Design review of a nanobody against a DUF1835 domain-containing protein

The target was a DUF1835 domain-containing protein from Burkholderiaceae, possibly a single domain of it.

Target sequence: MSTIHLTNGDVAAESLRTALRDAGRSDRVHALRDDLAVGPLRGVDDAPDVRADFWDRVSADTRRDFLREIREQDAALESIVRAEVNLVVWHGDSASDQLMLRRVCYHLRNNPQRLNEVRLSIRDLTDPGAWAHSRKDRATSVGMFAPAVLQDRLADAAPISVLRISRLALEWQEVKHANGETRRWRDNTFTSGSFAELDALILEHATEDWQPAARVAAALMAAEFGFLVSDSIVLWRMRELAAARRIKLRGDANAWRTLELCAAFAPCPH

Starting nanobody sequence: QVQLVETGGGLVQPGGSLRLSCTASGFLLSAFPTTWYRQAPGKQRELVAVIFSGSGSTNYTDSVRGRFTISRDNTKNMVYLQMNSLKPEDTAVYYCNVIILNSWGQGTQVTVSS

Co-folded model of the target and the binder:
Amino acid sequence: MSTIHLTNGDVAAESLRTALRDAGRSDRVHALRDDLAVGPLRGVDDAPDVRADFWDRVSADTRRDFLREIREQDAALESIVRAEVNLVVWHGDSASDQLMLRRVCYHLRNNPQRLNEVRLSIRDLTDPGAWAHSRKDRATSVGMFAPAVLQDRLADAAPISVLRISRLALEWQEVKHANGETRRWRDNTFTSGSFAELDALILEHATEDWQPAARVAAALMAAEFGFLVSDSIVLWRMRELAAARRIKLRGDANAWRTLELCAAFAPCPH
Amino acid sequence: QVQLVETGGGLVQPGGSLRLSCTASGFLLSAFPTTWYRQAPGKQRELVAVIFSGSGSTNYTDSVRGRFTISRDNTKNMVYLQMNSLKPEDTAVYYCNVIILNSWGQGTQVTVSS
Repeated sequence: MSTIHLTNGDVAAESLRTALRDAGRSDRVHALRDDLAVGPLRGVDDAPDVRADFWDRVSADTRRDFLREIREQDAALESIVRAEVNLVVWHGDSASDQLMLRRVCYHLRNNPQRLNEVRLSIRDLTDPGAWAHSRKDRATSVGMFAPAVLQDRLADAAPISVLRISRLALEWQEVKHANGETRRWRDNTFTSGSFAELDALILEHATEDWQPAARVAAALMAAEFGFLVSDSIVLWRMRELAAARRIKLRGDANAWRTLELCAAFAPCPH
Repeated sequence: QVQLVETGGGLVQPGGSLRLSCTASGFLLSAFPTTWYRQAPGKQRELVAVIFSGSGSTNYTDSVRGRFTISRDNTKNMVYLQMNSLKPEDTAVYYCNVIILNSWGQGTQVTVSS
């Protein structure tokens, strides 16, 4: 009878709440908040500290309690699994959205009749010609879409077949077992990777002169790694490279506003 | 075919101000890091300002720091570049770019001359 919509991230959830409200619907929306494309996944369904410890290392905000946040998310997901409601999973072609979908299918694999999905892709934003020259990896997340686009797709919710649920659940277990540092999504396939790929691109852009770190971050976020790279991940990798003396940073390394970067092995103007 | 639209350019005297606007249809600018770039005649395109989607943190190239402000209005789905204390060296075509989409519009001309 009642329906819960699942989204990856709060931006997607707020857009969908607006779309539902504008459509005169009172369905609940629940945001899952962990970007599963990055960081360790082994044991993620068993212990919250795996992901909490990772985000503690990434985040500059020492006031956040990631362990508490993840415990609350896990408890909410468990409650949703036990509830007798229809579930609609909204997902785009980003690695993070596809991992969220697979995790949900894994947790609900014994209740397949409850699972429905709405699939969004880059082709749903504008006419197909406008997107043909954008990203080759076609990475999109539901949070990219305006509420009016989501409203038009409410009627497109469709059951996920038992076979598809089983396949997606197995893929979730395979990605957890591989336990890479990153995982890209391309051609309906996950491939594990490492932060070394991001680090290499940061190093490639470092020059002998001081430059705004945000310029290098823009280049990384435009790159087609097969997952959407957040600015918090880029900033964290820059801090890690600086601690390893592979680049130099000056300014507040916890924010972009004044942060500059240069190569560690070239003269830097003072 | 690109759905990013820059407006607000024009002719202005040195020391004047302009406000550039960037909008998109069908998707949320708040979900993307959004940049302003500029290209003067015969020069390479250079980063002017960026606003990041998560934190809302901003950054500027040194030549505009303190004079230009990038901001976002989520209710209007717009990103702005407020340009104050304009100098002749700010003369360029200004482009809004959304990093994740890697798309460029036609730009808007800013000319600073007496």

The site centred on a target helix presenting A214, A217, A218, M221 and A222, a largely nonpolar surface. Target M144 and its neighbours bordered one part of it, and target D231, W256 and R257 another. Numbering is sequential along each chain and follows no antibody scheme. Every structure and binding effect described here was computed rather than measured.

The outcome of the first edit, N102S in the binder's CDR3, was a predicted loss of binding, so the starting design remained the incumbent. N102 had no consistent target contact, yet the mutant could not be placed reliably on the target. The contacts did not explain the loss.

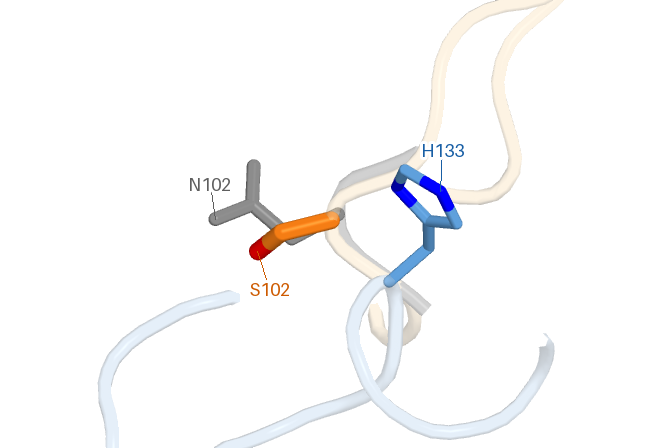
N102S is shown with target H133, with the old side chain in gray, the new one in orange and target residues in blue. Here and below, any dashes link polar atoms that lie close in one sampled model; the text goes by what most predictions agree on, which may be fewer bonds.

As a variant of the incumbent, S55W in CDR2 was predicted to be a weaker binder and was dropped. The serine had only grazed target D231, and the mutant had no dependable pose. An indole may have been too bulky for this edge of the site.

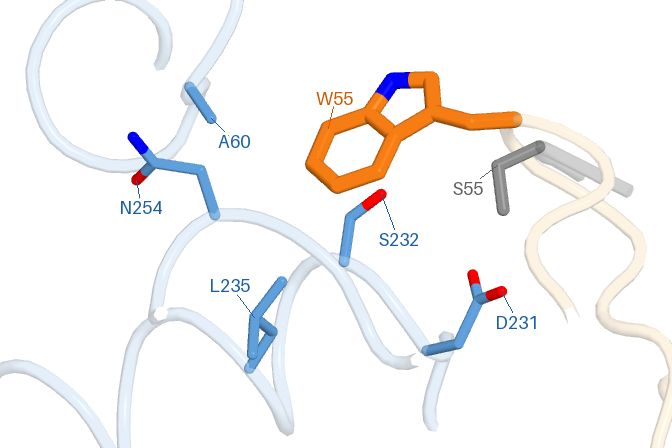
S55W is shown with target A60, D231, S232, L235 and N254.

With F52N installed in CDR2, the nanobody was modelled as an inferior binder, and the edit was discarded. F52 had rested against target A214, A217, M221, D231 and W256, whereas the mutant's placement was uncertain. A small polar amide was probably a poor cover for this mostly hydrophobic patch.

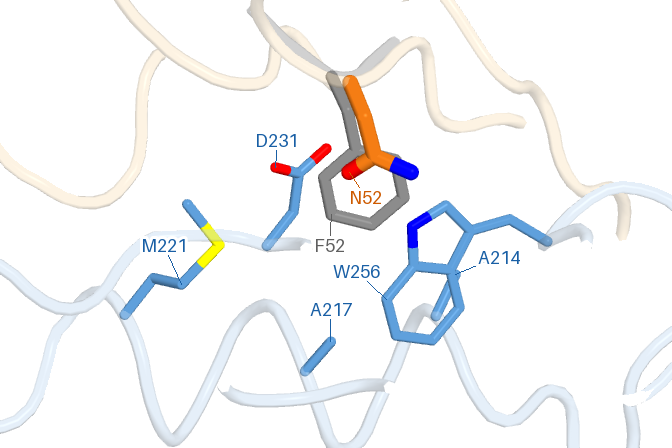
F52N is shown with target A214, A217, M221, D231 and W256.

In CDR3, I100W raised predicted binding and became the incumbent. The isoleucine had packed against target R135, M144 and L228. Tryptophan kept the latter two, added target M221 and formed hydrogen bonds to the backbone of target M221 and V229, while its own backbone bonded to target R135. Binder A31 also met target M144. The gain plausibly came from a larger nonpolar surface that could also donate a hydrogen bond.

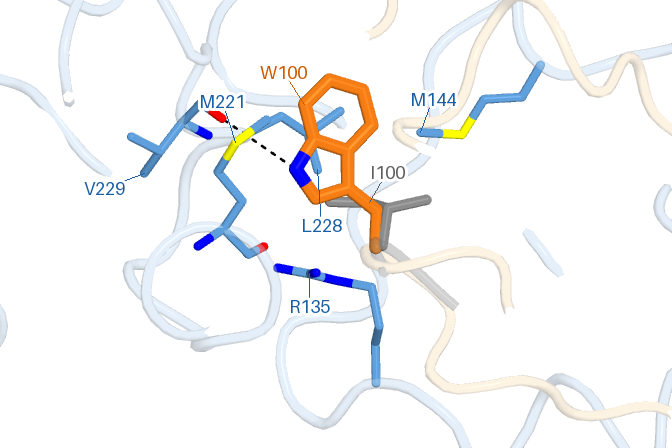
I100W is shown with target R135, M144, M221, L228 and V229.

For the P33S mutant in CDR1, computed binding was better, and the edit was carried forward. Proline had leaned on target M221, which serine only brushed, and binder A31 lost its contact with target M144. These losses did not account for a gain, though releasing proline's backbone constraint may have helped the loop.

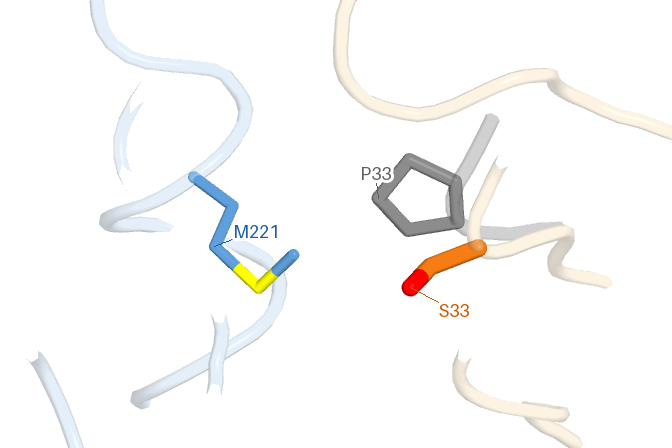
P33S is shown with target M221.

The outcome of S30L, F52L and T58E together was a predicted gain in binding, and all three entered the incumbent. In CDR1, L30 reached target V11, where serine had lacked a regular partner. L52 kept the phenylalanine's contacts with target A214, A217, D231 and W256 and exchanged target M221 for A218. In CDR2, T58 had only skimmed target W256 and R257, whereas E58 formed a salt bridge with that arginine.

The pose also shifted. Binder L28 gained packing against target F145, binder A31 against target M144, and binder N59 against target P212. Binder I99 left target M221, and the hydrogen bonds from binder N59 to target R257 and from binder W100 to target R135 disappeared. Added nonpolar contact and charge pairing were both plausible contributors, but no single edit could be credited.

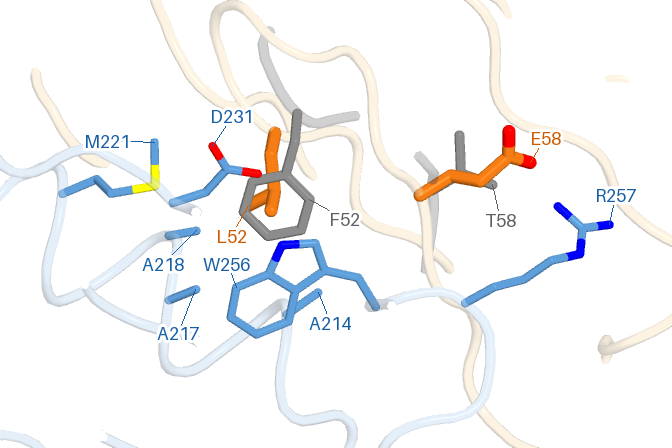
F52L and T58E are shown with target A214, A217, A218, M221, D231, W256 and R257.

As a variant of this incumbent, W100E was a far weaker binder by prediction and was rejected. In the shifted pose, W100 had lain against target I122, L125, R138, M144 and A222, with a hydrogen bond from its backbone to that arginine. Glutamate managed only a glancing contact with target M221. The likely costs were lost packing and a charge placed in largely nonpolar surroundings.

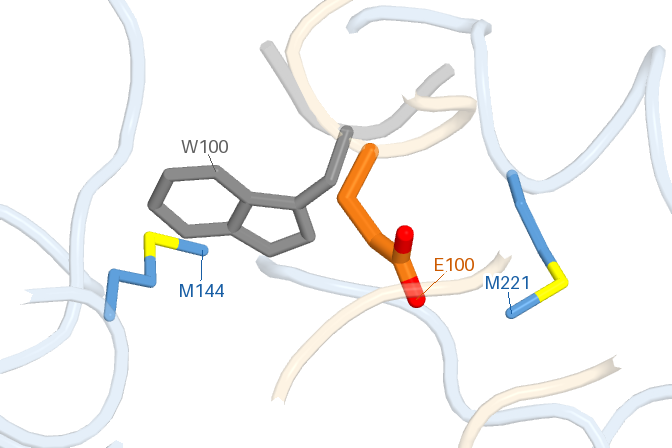
W100E is shown with target M144 and M221, with the old binder laid onto the new pose.

With L52W installed, the design was predicted to be a much inferior binder, so leucine stayed. Its contacts with target A214, A217, A218, D231 and W256 gave way to an unresolved pose. Since both phenylalanine and leucine had been accommodated, tryptophan probably exceeded the space available.

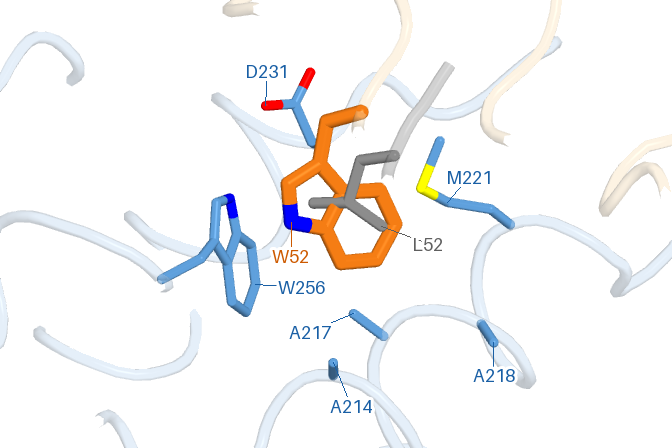
L52W is shown with target A214, A217, A218, M221, D231 and W256.

Together, L52R, I99E and L101I lowered predicted binding sharply, and none was kept. Binder L52 had covered the alanine-rich target helix, binder I99 had sat on target A218 and A222, and binder L101 had scarcely reached target A130. No trustworthy pose emerged for the mutant. Putting two charges against a nonpolar helix was a likely cause, although the edits were not separated.

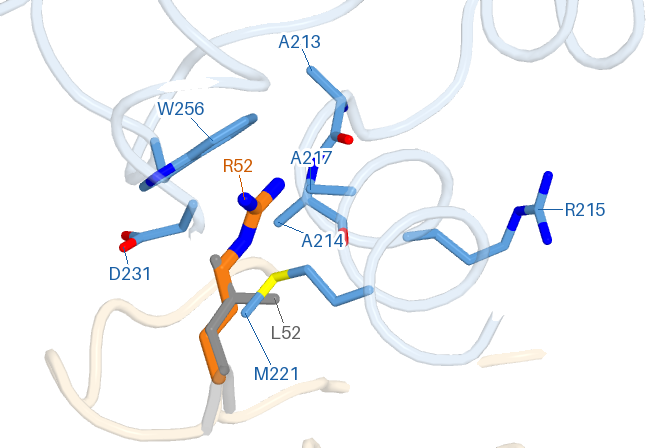
L52R is shown with target residues including A214, A217, M221, D231 and W256, with the mutant laid onto the earlier design's pose.

For the mutant combining E58T, I99E and W100Q, modelled binding was far worse, and the incumbent stood. The edits removed the acid that paired with target R257, the isoleucine on target A218 and A222, and the indole beside target M144. The resulting complex could not be modelled with confidence. Making the CDR3 contacts polar probably hurt, but each edit's share was unknown.

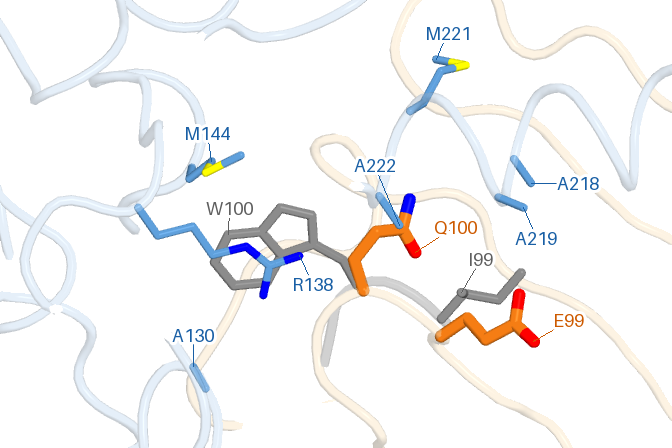
W100Q and I99E are shown with target residues including R138, M144, A218, M221 and A222, with the mutant laid onto the earlier design's pose.

The outcome of S57D in CDR2 was a loss of predicted binding, and serine was retained. Both side chains packed against target W256, and aspartate added a hydrogen bond to that residue's backbone and a salt bridge with target R257. The contacts alone would have suggested a gain. Stripping water from a carboxylate, or placing it next to binder E58, may have cost more than the new bonds returned.

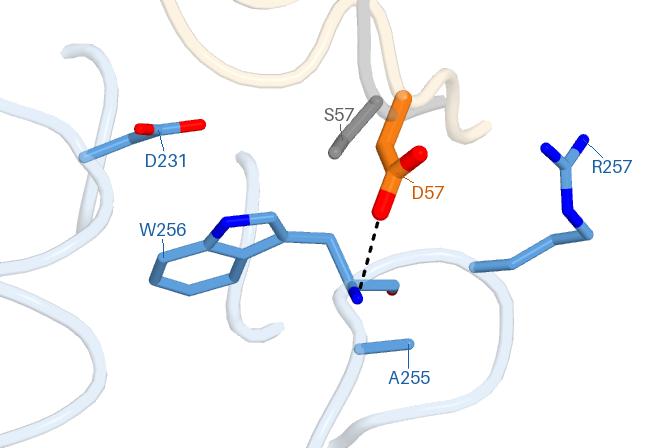
S57D is shown with target D231, A255, W256 and R257.

As a variant of the incumbent, A31M in CDR1 was predicted to bind about equally well and was not adopted. Alanine had touched target M144, and methionine extended this to target V11 and G143. The extra packing may have been offset by the cost of ordering a flexible side chain.

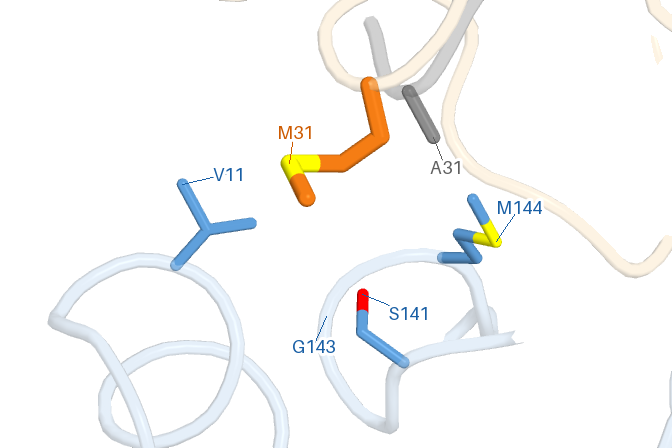
A31M is shown with target V11, S141, G143 and M144.

With S53G installed in CDR2, the nanobody was computed to be a superior binder and became the incumbent. Serine and glycine both made only marginal contact with target M221, so the contacts offered no explanation. Glycine may have allowed a more comfortable backbone conformation beside binder L52.

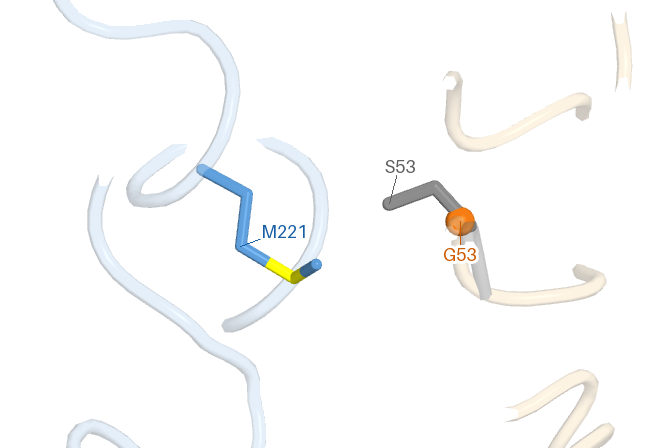
S53G is shown with target M221.

Tried again on this incumbent, W100E lowered predicted binding greatly and was rejected. Of the tryptophan's contacts with target I122, L125, R138, M144 and A222, glutamate kept only the last. Binder I99 also lost target A218, while binder G26 gained a backbone hydrogen bond with target A146. That bond apparently could not replace the broad packing of the indole.

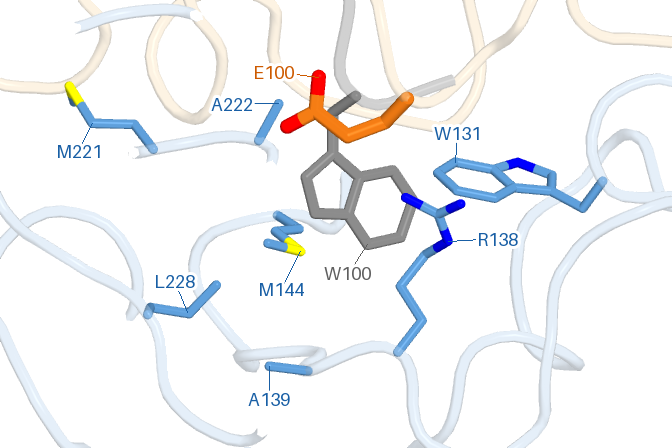
W100E is shown with target W131, R138, A139, M144, M221, A222 and L228.

For the mutant carrying F27Y, L52E and S57T, predicted binding was far worse, and the edits were set aside. In CDR1, F27 had lightly touched target L125, M144, F145 and A146. Binder L52 had covered the central target helix, and binder S57 had rested on target W256. The mutant found no reliable placement. Glutamate on a nonpolar patch beside acidic target D231 was the likeliest culprit, though it was not tested alone.

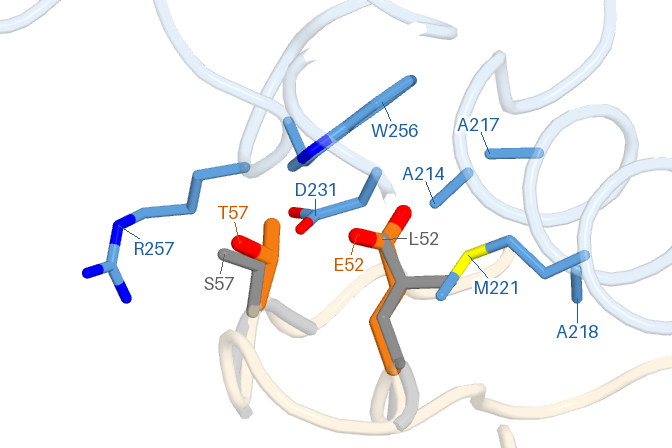
L52E and S57T are shown with target residues including A214, A218, D231, W256 and R257, with the mutant laid onto the earlier design's pose.

The outcome of S33I, G53D and N59S together was a large predicted loss of binding, leaving the incumbent unchanged. S33 had by then settled against target A218, and isoleucine kept that contact and added target M221. D53 grazed target M221, as glycine had, and also the like-charged target D231. N59 had packed against target P212 and hydrogen-bonded to the backbone of target W256 and L259, whereas S59 only brushed target P212 and A214. Binder L47, V50 and L52 lost contact with target P212, A214 and A217, respectively. This suggested a loosening around CDR2 that could not be assigned to one edit.

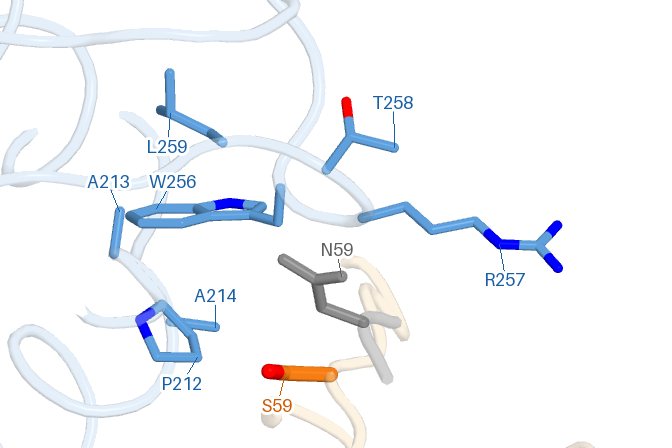
N59S is shown with target P212, A213, A214, W256, R257, T258 and L259.

The best design overall carried S30L, P33S, F52L, S53G, T58E and I100W. It was predicted to bind far better than the starting nanobody, and its interface was modelled with confidence.

Final nanobody sequence: QVQLVETGGGLVQPGGSLRLSCTASGFLLLAFSTTWYRQAPGKQRELVAVILGGSGSENYTDSVRGRFTISRDNTKNMVYLQMNSLKPEDTAVYYCNVIWLNSWGQGTQVTVSS

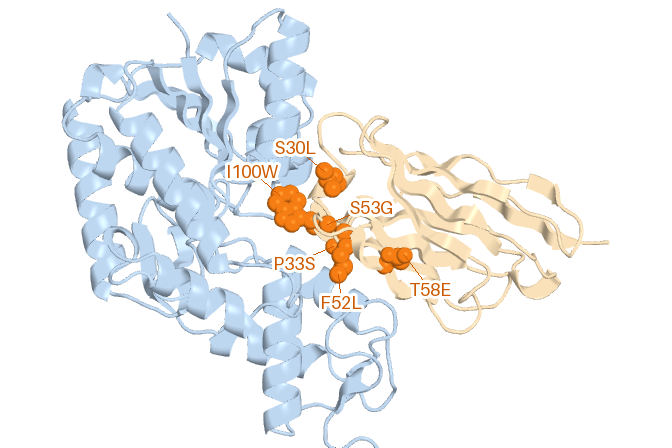
The final complex is shown with the target in pale blue, the binder in pale orange and the side chains that differ from the start as orange spheres.

The predictions favored a binder with two hydrophobic anchors. One was tryptophan at position 100, spanning target I122, L125, R138, M144 and A222. The other was a nonpolar side chain at position 52, leucine in the best design, lying on the target's helical alanines and W256. Binder I99 covered more of that helix, binder L30 reached target V11, and binder E58 and N59 supplied a salt bridge and hydrogen bonds to the target loop around R257, although these positions were only edited in combination. Single edits supported serine over proline at binder position 33, glycine at 53, and keeping S55, S57 and N102, while a longer side chain at 31 brought no clear benefit. The changes to avoid in the binder were glutamate at 100, a polar or oversized residue at 52, tryptophan at 55, aspartate at 57 and, less certainly, charges at 52, 53 or 99.